The binder covered a surface of 5-formyltetrahydrofolate cyclo-ligase, from Gammaproteobacteria, where nonpolar side chains from several strands met the end of a helix. Loops carrying aspartates and small residues bordered this patch. The binder was a helical miniprotein of 94 residues.

Target sequence: MSKQILRSEILKKRDAIPASRRATLSKIISNHLIRMLPAHDCRVGSYMTHGSEVDLMTLHKHLFISTHKCFVPRILTKTAMELAYLRNGADIIRGRFGIRTSNQQITADIDALDWLIMPCVAFDPRGYRLGMGGGYYDRALENCAPGAPIRIGVAFYQQKSKFEPDQWDKSLDWIVTENGLSANNCAVSNGDG

Starting binder sequence: NAEEEFRQLFEYHRALSRLKERFRRVTSLEQLEEILQRLKEIKADLARRFPNSPAAQRRIGNAALMIRYTRRAIRRFRAGGDDLQAVVRAAARR

Structure prediction before any mutation:
Amino acid sequence: MSKQILRSEILKKRDAIPASRRATLSKIISNHLIRMLPAHDCRVGSYMTHGSEVDLMTLHKHLFISTHKCFVPRILTKTAMELAYLRNGADIIRGRFGIRTSNQQITADIDALDWLIMPCVAFDPRGYRLGMGGGYYDRALENCAPGAPIRIGVAFYQQKSKFEPDQWDKSLDWIVTENGLSANNCAVSNGDG
Amino acid sequence: NAEEEFRQLFEYHRALSRLKERFRRVTSLEQLEEILQRLKEIKADLARRFPNSPAAQRRIGNAALMIRYTRRAIRRFRAGGDDLQAVVRAAARR
Repeated sequence: MSKQILRSEILKKRDAIPASRRATLSKIISNHLIRMLPAHDCRVGSYMTHGSEVDLMTLHKHLFISTHKCFVPRILTKTAMELAYLRNGADIIRGRFGIRTSNQQITADIDALDWLIMPCVAFDPRGYRLGMGGGYYDRALENCAPGAPIRIGVAFYQQKSKFEPDQWDKSLDWIVTENGLSANNCAVSNGDG
Repeated sequence: NAEEEFRQLFEYHRALSRLKERFRRVTSLEQLEEILQRLKEIKADLARRFPNSPAAQRRIGNAALMIRYTRRAIRRFRAGGDDLQAVVRAAARR
């Protein structure tokens, strides 16, 4: 099965989750992420929710009133993005291609972030990630040292799937679903995770 | 458990980040040698405490890369060509 077909099938199923249920699950996922935060000063690369993705607004609101800093993608070209500081909700604007982002001029280099939180279309029990196919995260991470930033995928648990691992070198360190945190390439209880 | 492992490995991530910042601001060969020694200690500690953790292996890889850059900076400075900040920037270009 091609990755393009797999993406379409999983996105269709994600879209079919009732909006109220997606909101509930998204809050649970944000709460898992909040519990993972250190006491102070985490530089968090996040994302602005598009479509039926996990909604991280609960996480963002927590970050706004903390010593942690939140950065979100700002699309520069069809192939390039930067990570723009998001201080609070008043910064949110629509950027290129209608994608929400921050209007702040302050940015972070991706290798200066502590966490990079990425939405997933699919993930598998071994820790491989399938994204939207635009390649923005893959290109941004191309020259980063292993595990810096810490790469955290977020998805609803039903997005778990099996697929060919041809993007292993850009895989996640950790997966967070409504069911909690899992390490990539760690043994998973009950098989498959 | 996974959450406990995440928190423990995050402490090593922060330690490596602080050493990266110190590397960029070094003012002496002695400071470079101190950074190198700390990096070696972190790498060894990770290997000892987390022998079967893929997340720890990524931290070990990061430490190994930083060790390589720090050794390169030390070698170039001892060869007598450039000032310390020029050497540091050249060694850490990637």

All structures and outcomes described here were computed, and none was measured in an experiment.

In the starting model, helix 1 of the binder set F6 against target M36, W115, I152, W174 and L181, and F10 against target P38, C42, D114, W115 and I150. Further along, binder H13 hydrogen-bonded to target D114, and binder K20 formed a salt bridge with target D111. On helix 3, binder R58 and R59 both paired with target D173. Each candidate was made from the best design so far, called the template, and compared with it. Edits always refer to binder positions.

The first candidate carried F6->I and R94->A, and its predicted affinity was much lower. Isoleucine still reached target M36, W174 and L181 but lost W115 and I152, suggesting that a shorter, branched side chain could not fill the space the ring had occupied. Nearby, binder A2 and E3 left target L181, and binder E5 left target W174. Binder R94 had only grazed the target, so position 6 was the likelier cause.

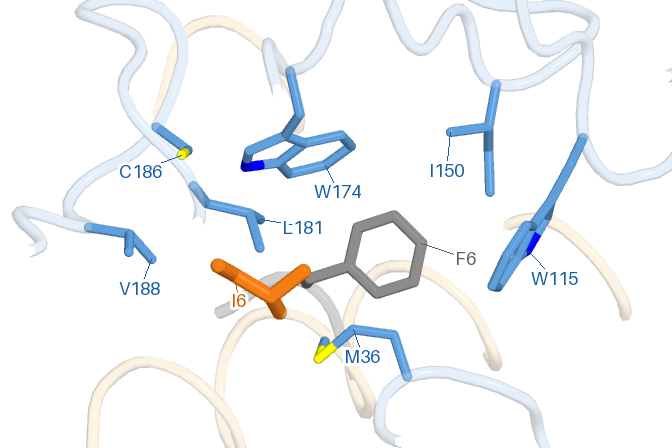
F6->I near target M36, W115, W174 and L181, with the old side chain in gray, the new one in orange and target residues in blue. These views use one predicted model apiece and draw its polar contacts as dashes; only those that persist from model to model count as bonds in the text.

H13->F with K20->V had a negative predicted effect. Phenylalanine could not keep the histidine's hydrogen bond to target D114 and lay against target I150 and W174. Valine gave up the salt bridge to target D111 and only brushed the target loop from A145 to G147. The binder also shifted on the surface. Both edits removed a polar interaction, and their shares in the loss could not be separated.

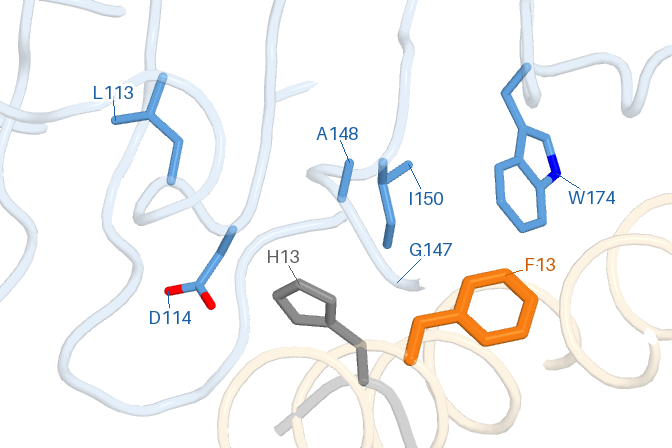
H13->F with target D114, A148, I150 and W174.

With F10->Y and I60->V, predicted affinity was higher. Tyrosine kept the same target neighbours as phenylalanine, while binder position 60 had no lasting contact before or after. The visible change was at binder R14, which exchanged a hydrogen bond to the backbone of target H40 for a salt bridge with target D114. A ring with a hydroxyl may have suited this partly polar site, although an effect of V60 within the binder could not be excluded. Both edits entered the template.

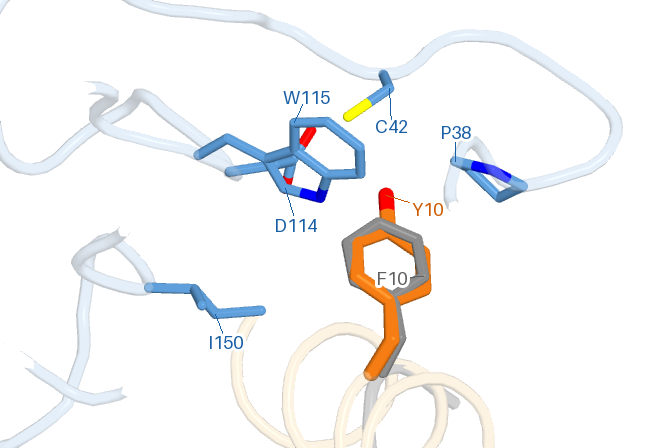
F10->Y among target P38, C42, D114, W115 and I150.

The next candidate combined E3->F and Y10->V, with a strongly negative predicted effect. Valine retained target P38 and I150 but no longer reached C42, D114 or W115, and binder H13 lost its hydrogen bond to target D114. At binder position 3, a salt bridge with target R35 gave way to packing against target H32, R35, M36 and L181. If that new packing helped, it did not cover the losses.

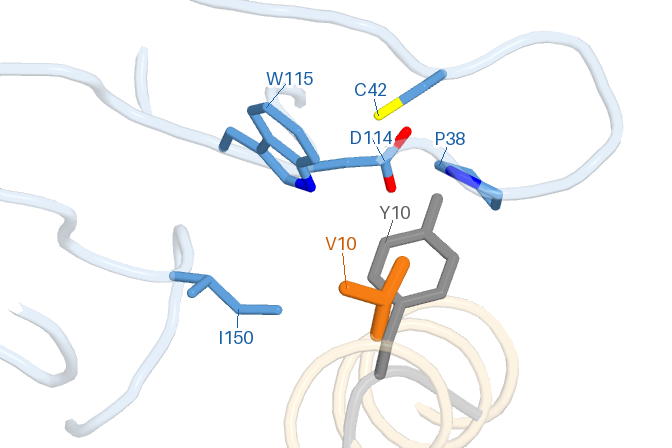
Y10->V with target P38, C42, D114, W115 and I150.

For R59->Q and D83->G, the predicted effect was positive. Glutamine stayed against target G147 and kept the hydrogen bond to its backbone, while the salt bridge to target D173 disappeared. Binder R58 still paired with that aspartate and now packed against it too, so a second arginine there may have been unnecessary. Elsewhere, binder R7 gained a hydrogen bond to the backbone of target R35, and binder K20 lost its bridge to target D111. Position 83 lay in a binder loop with no stable target contact. The contacts did not settle which edit helped, and both were carried into the new template.

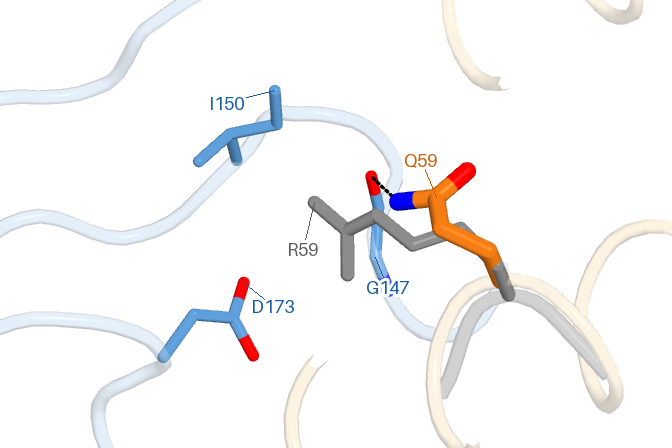
R59->Q beside target G147, I150 and D173.

F6->T together with K20->H gave far lower predicted affinity. The binder could not be placed reliably, so no new contacts could be read. In the template, binder K20 had only skimmed target D111, whereas F6 had been surrounded by nonpolar target side chains. A small, polar threonine in place of that ring was the more plausible cause.

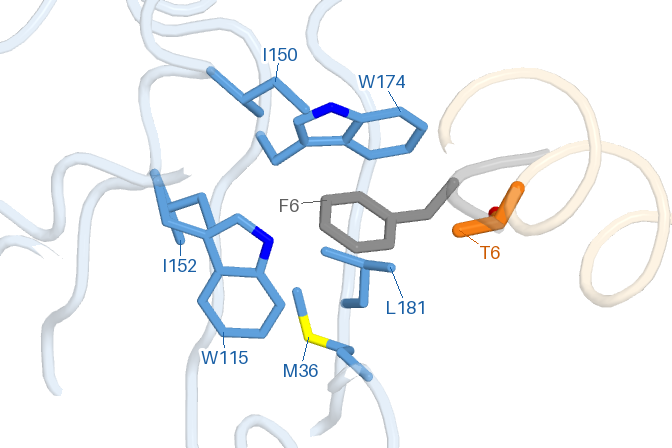
F6->T, laid onto the template's pose, with target M36, W115, I152, W174 and L181.

Predicted affinity for E11->P and L39->A was lower than for the template. Neither position held a steady contact with the target, yet the interface loosened: binder F6 lost target I152, binder Y10 lost target C42, and binder R7 lost its hydrogen bond to target R35. Proline lacks the backbone NH that a helix uses for hydrogen bonding and may have distorted helix 1. Shortening the leucine in helix 2 might also have weakened the binder's own packing.

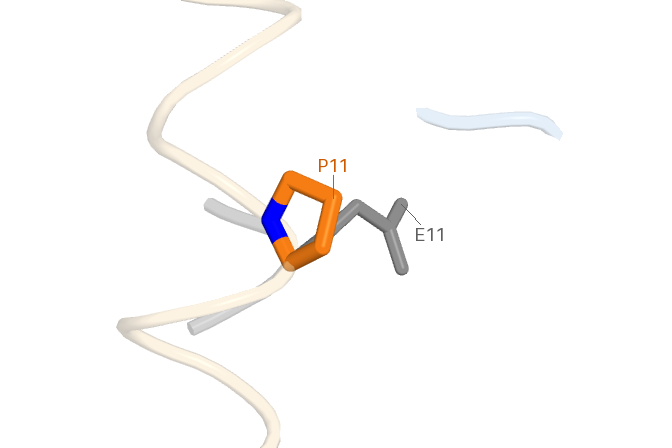
E11->P, with no target residue close enough to be drawn.

F6->R was paired with R94->G, and the predicted effect was strongly negative. No dependable pose emerged. Binder R94 had made only glancing contact with target D111, which again pointed to position 6. Arginine there would have brought a charge among the target's methionine, tryptophans and aliphatic side chains, where shedding water was likely to be costly.

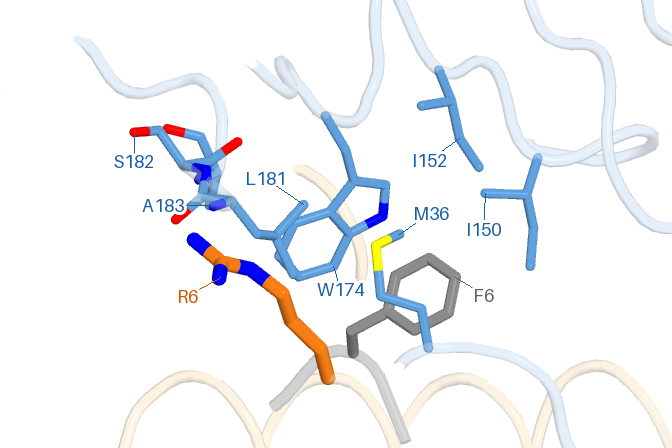
F6->R, overlaid on the template's pose, with target M36, I152, W174 and L181.

The candidate with A2->V and R58->Y had much lower predicted affinity. Its position on the target was uncertain, leaving only the old contacts as a guide. Binder A2 had rested on target L181. Binder R58 had lain against target P146, hydrogen-bonded to S171 and bridged to D173. Tyrosine could not supply that charge pairing, a likely reason for the drop, although crowding by the larger valine remained possible.

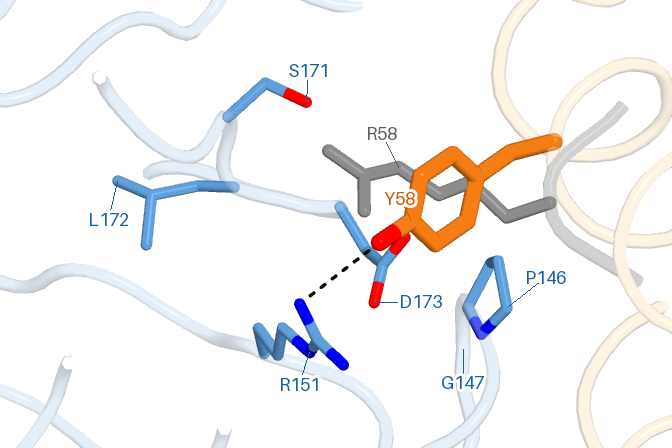
R58->Y with target P146, R151, S171 and D173.

E21->D and Q31->E left predicted affinity about the same. These positions, on binder helices 1 and 2, made no persistent contact with the target in either form. The template was kept.

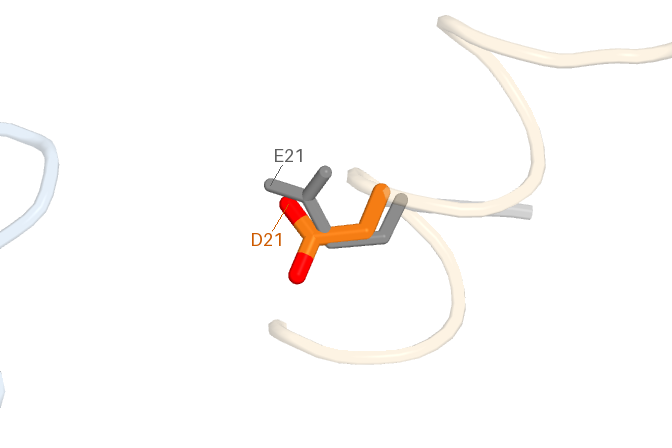
E21->D, with no target residue near enough to show.

Combining F6->M with H13->R had a large negative predicted effect. Methionine touched the same target residues as phenylalanine, so the contacts showed no loss at that position. Arginine gave up the histidine's hydrogen bond to target D114, bonded instead to the backbone of target D111 and L113, and came close to the like charge of target R43. Binder Y10 lost target W115 and I150, and binder R14 lost its salt bridge. Repulsion and disturbed neighbours could explain the result, but methionine was not tested alone and may have contributed.

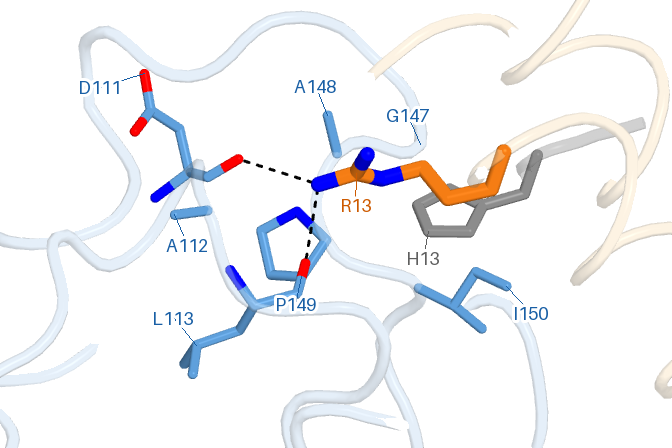
H13->R near target D111, L113, A148 and I150.

With Y10->F and N62->D, predicted affinity was lower. The ring at position 10 kept its partners, but binder R14 left target D114 and returned to the backbone of target H40. This mirrored the earlier change and supported the idea that tyrosine favored the salt bridge. Binder N62 had been in light contact with target A145, P146 and A148, and the aspartate settled against G147. Its negative charge may have carried a separate cost on this aspartate-rich surface.

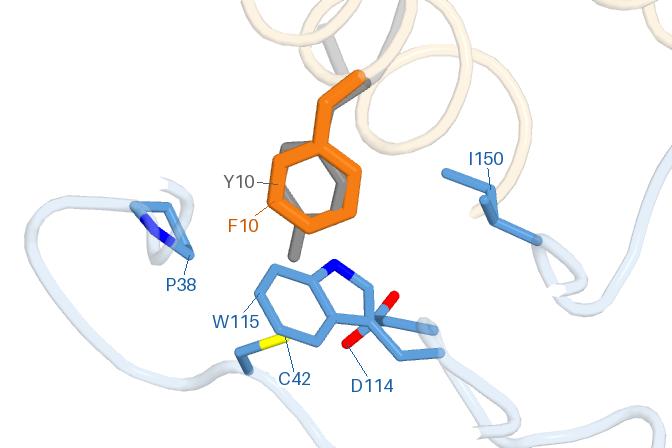
Y10->F among target P38, C42, D114, W115 and I150.

The predicted effect of A55->L and L65->R, both on helix 3, was negative. Leucine kept the alanine's contact with target W174 and added D173 and A183, while arginine retained little of the packing that binder L65 had made on target A145. Binder K20 and R58 gained polar contacts, but Q59 stopped packing on target G147 and binder R7 lost its hydrogen bond. The bulkier side chains may have altered how the helix sat.

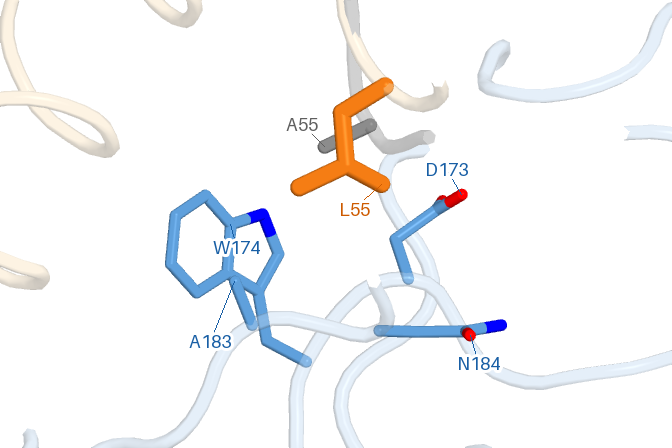
A55->L beside target D173, W174, A183 and N184.

For F6->L with Y10->H, predicted affinity was far lower. The model gave no trustworthy placement of the binder. Both large rings that had covered the nonpolar patch were replaced at once, one by an aliphatic side chain and the other by a smaller, more polar ring. Lost packing was a reasonable explanation, but it could not be assigned to either edit.

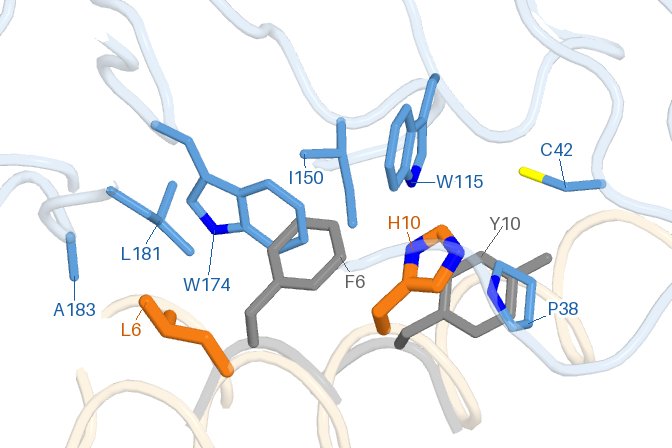
Y10->H and F6->L with target P38, C42, W115, I150, W174 and L181.

M66->Q and R76->E were roughly neutral in predicted effect. Both sat on binder helix 3 without engaging the target steadily, before or after, and the template stayed as it was.

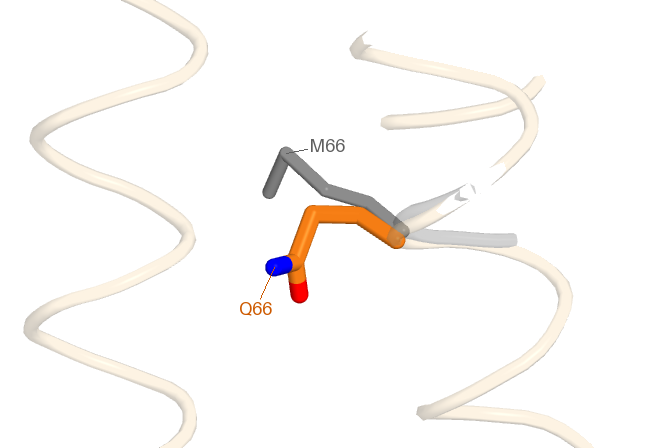
M66->Q, with no target residue within drawing range.

The best design overall came from the fifth candidate. It carried F10->Y, R59->Q, I60->V and D83->G, had higher predicted affinity than the start, and its interface was modelled with confidence.

Final binder sequence: NAEEEFRQLYEYHRALSRLKERFRRVTSLEQLEEILQRLKEIKADLARRFPNSPAAQRQVGNAALMIRYTRRAIRRFRAGGDGLQAVVRAAARR

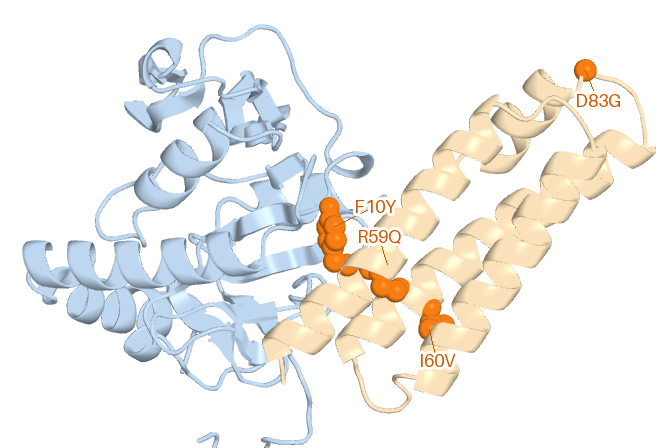
The whole final complex, with the target in pale blue, the binder in pale orange and side chains that differ from the start as orange spheres.

Since edits always came in pairs, the preferences at single positions remained inferences. The predictions favored aromatic anchors on binder helix 1: phenylalanine at position 6, among target M36, W115, I152, W174 and L181, and tyrosine at position 10, where the nonpolar patch met target D114. Around them, they favored histidine at binder position 13 and arginine at 14 to engage target D114, and arginine at binder position 58 for target S171 and D173. A neutral glutamine sufficed at binder position 59 to bond to the backbone of target G147, with a small alanine at 55 and a nonpolar leucine at 65 completing the face of helix 3. The predictions argued against giving up either anchor ring, putting a polar or charged side chain at position 6, replacing H13 with a nonpolar or positive residue, removing the charge at 58, or placing proline within helix 1.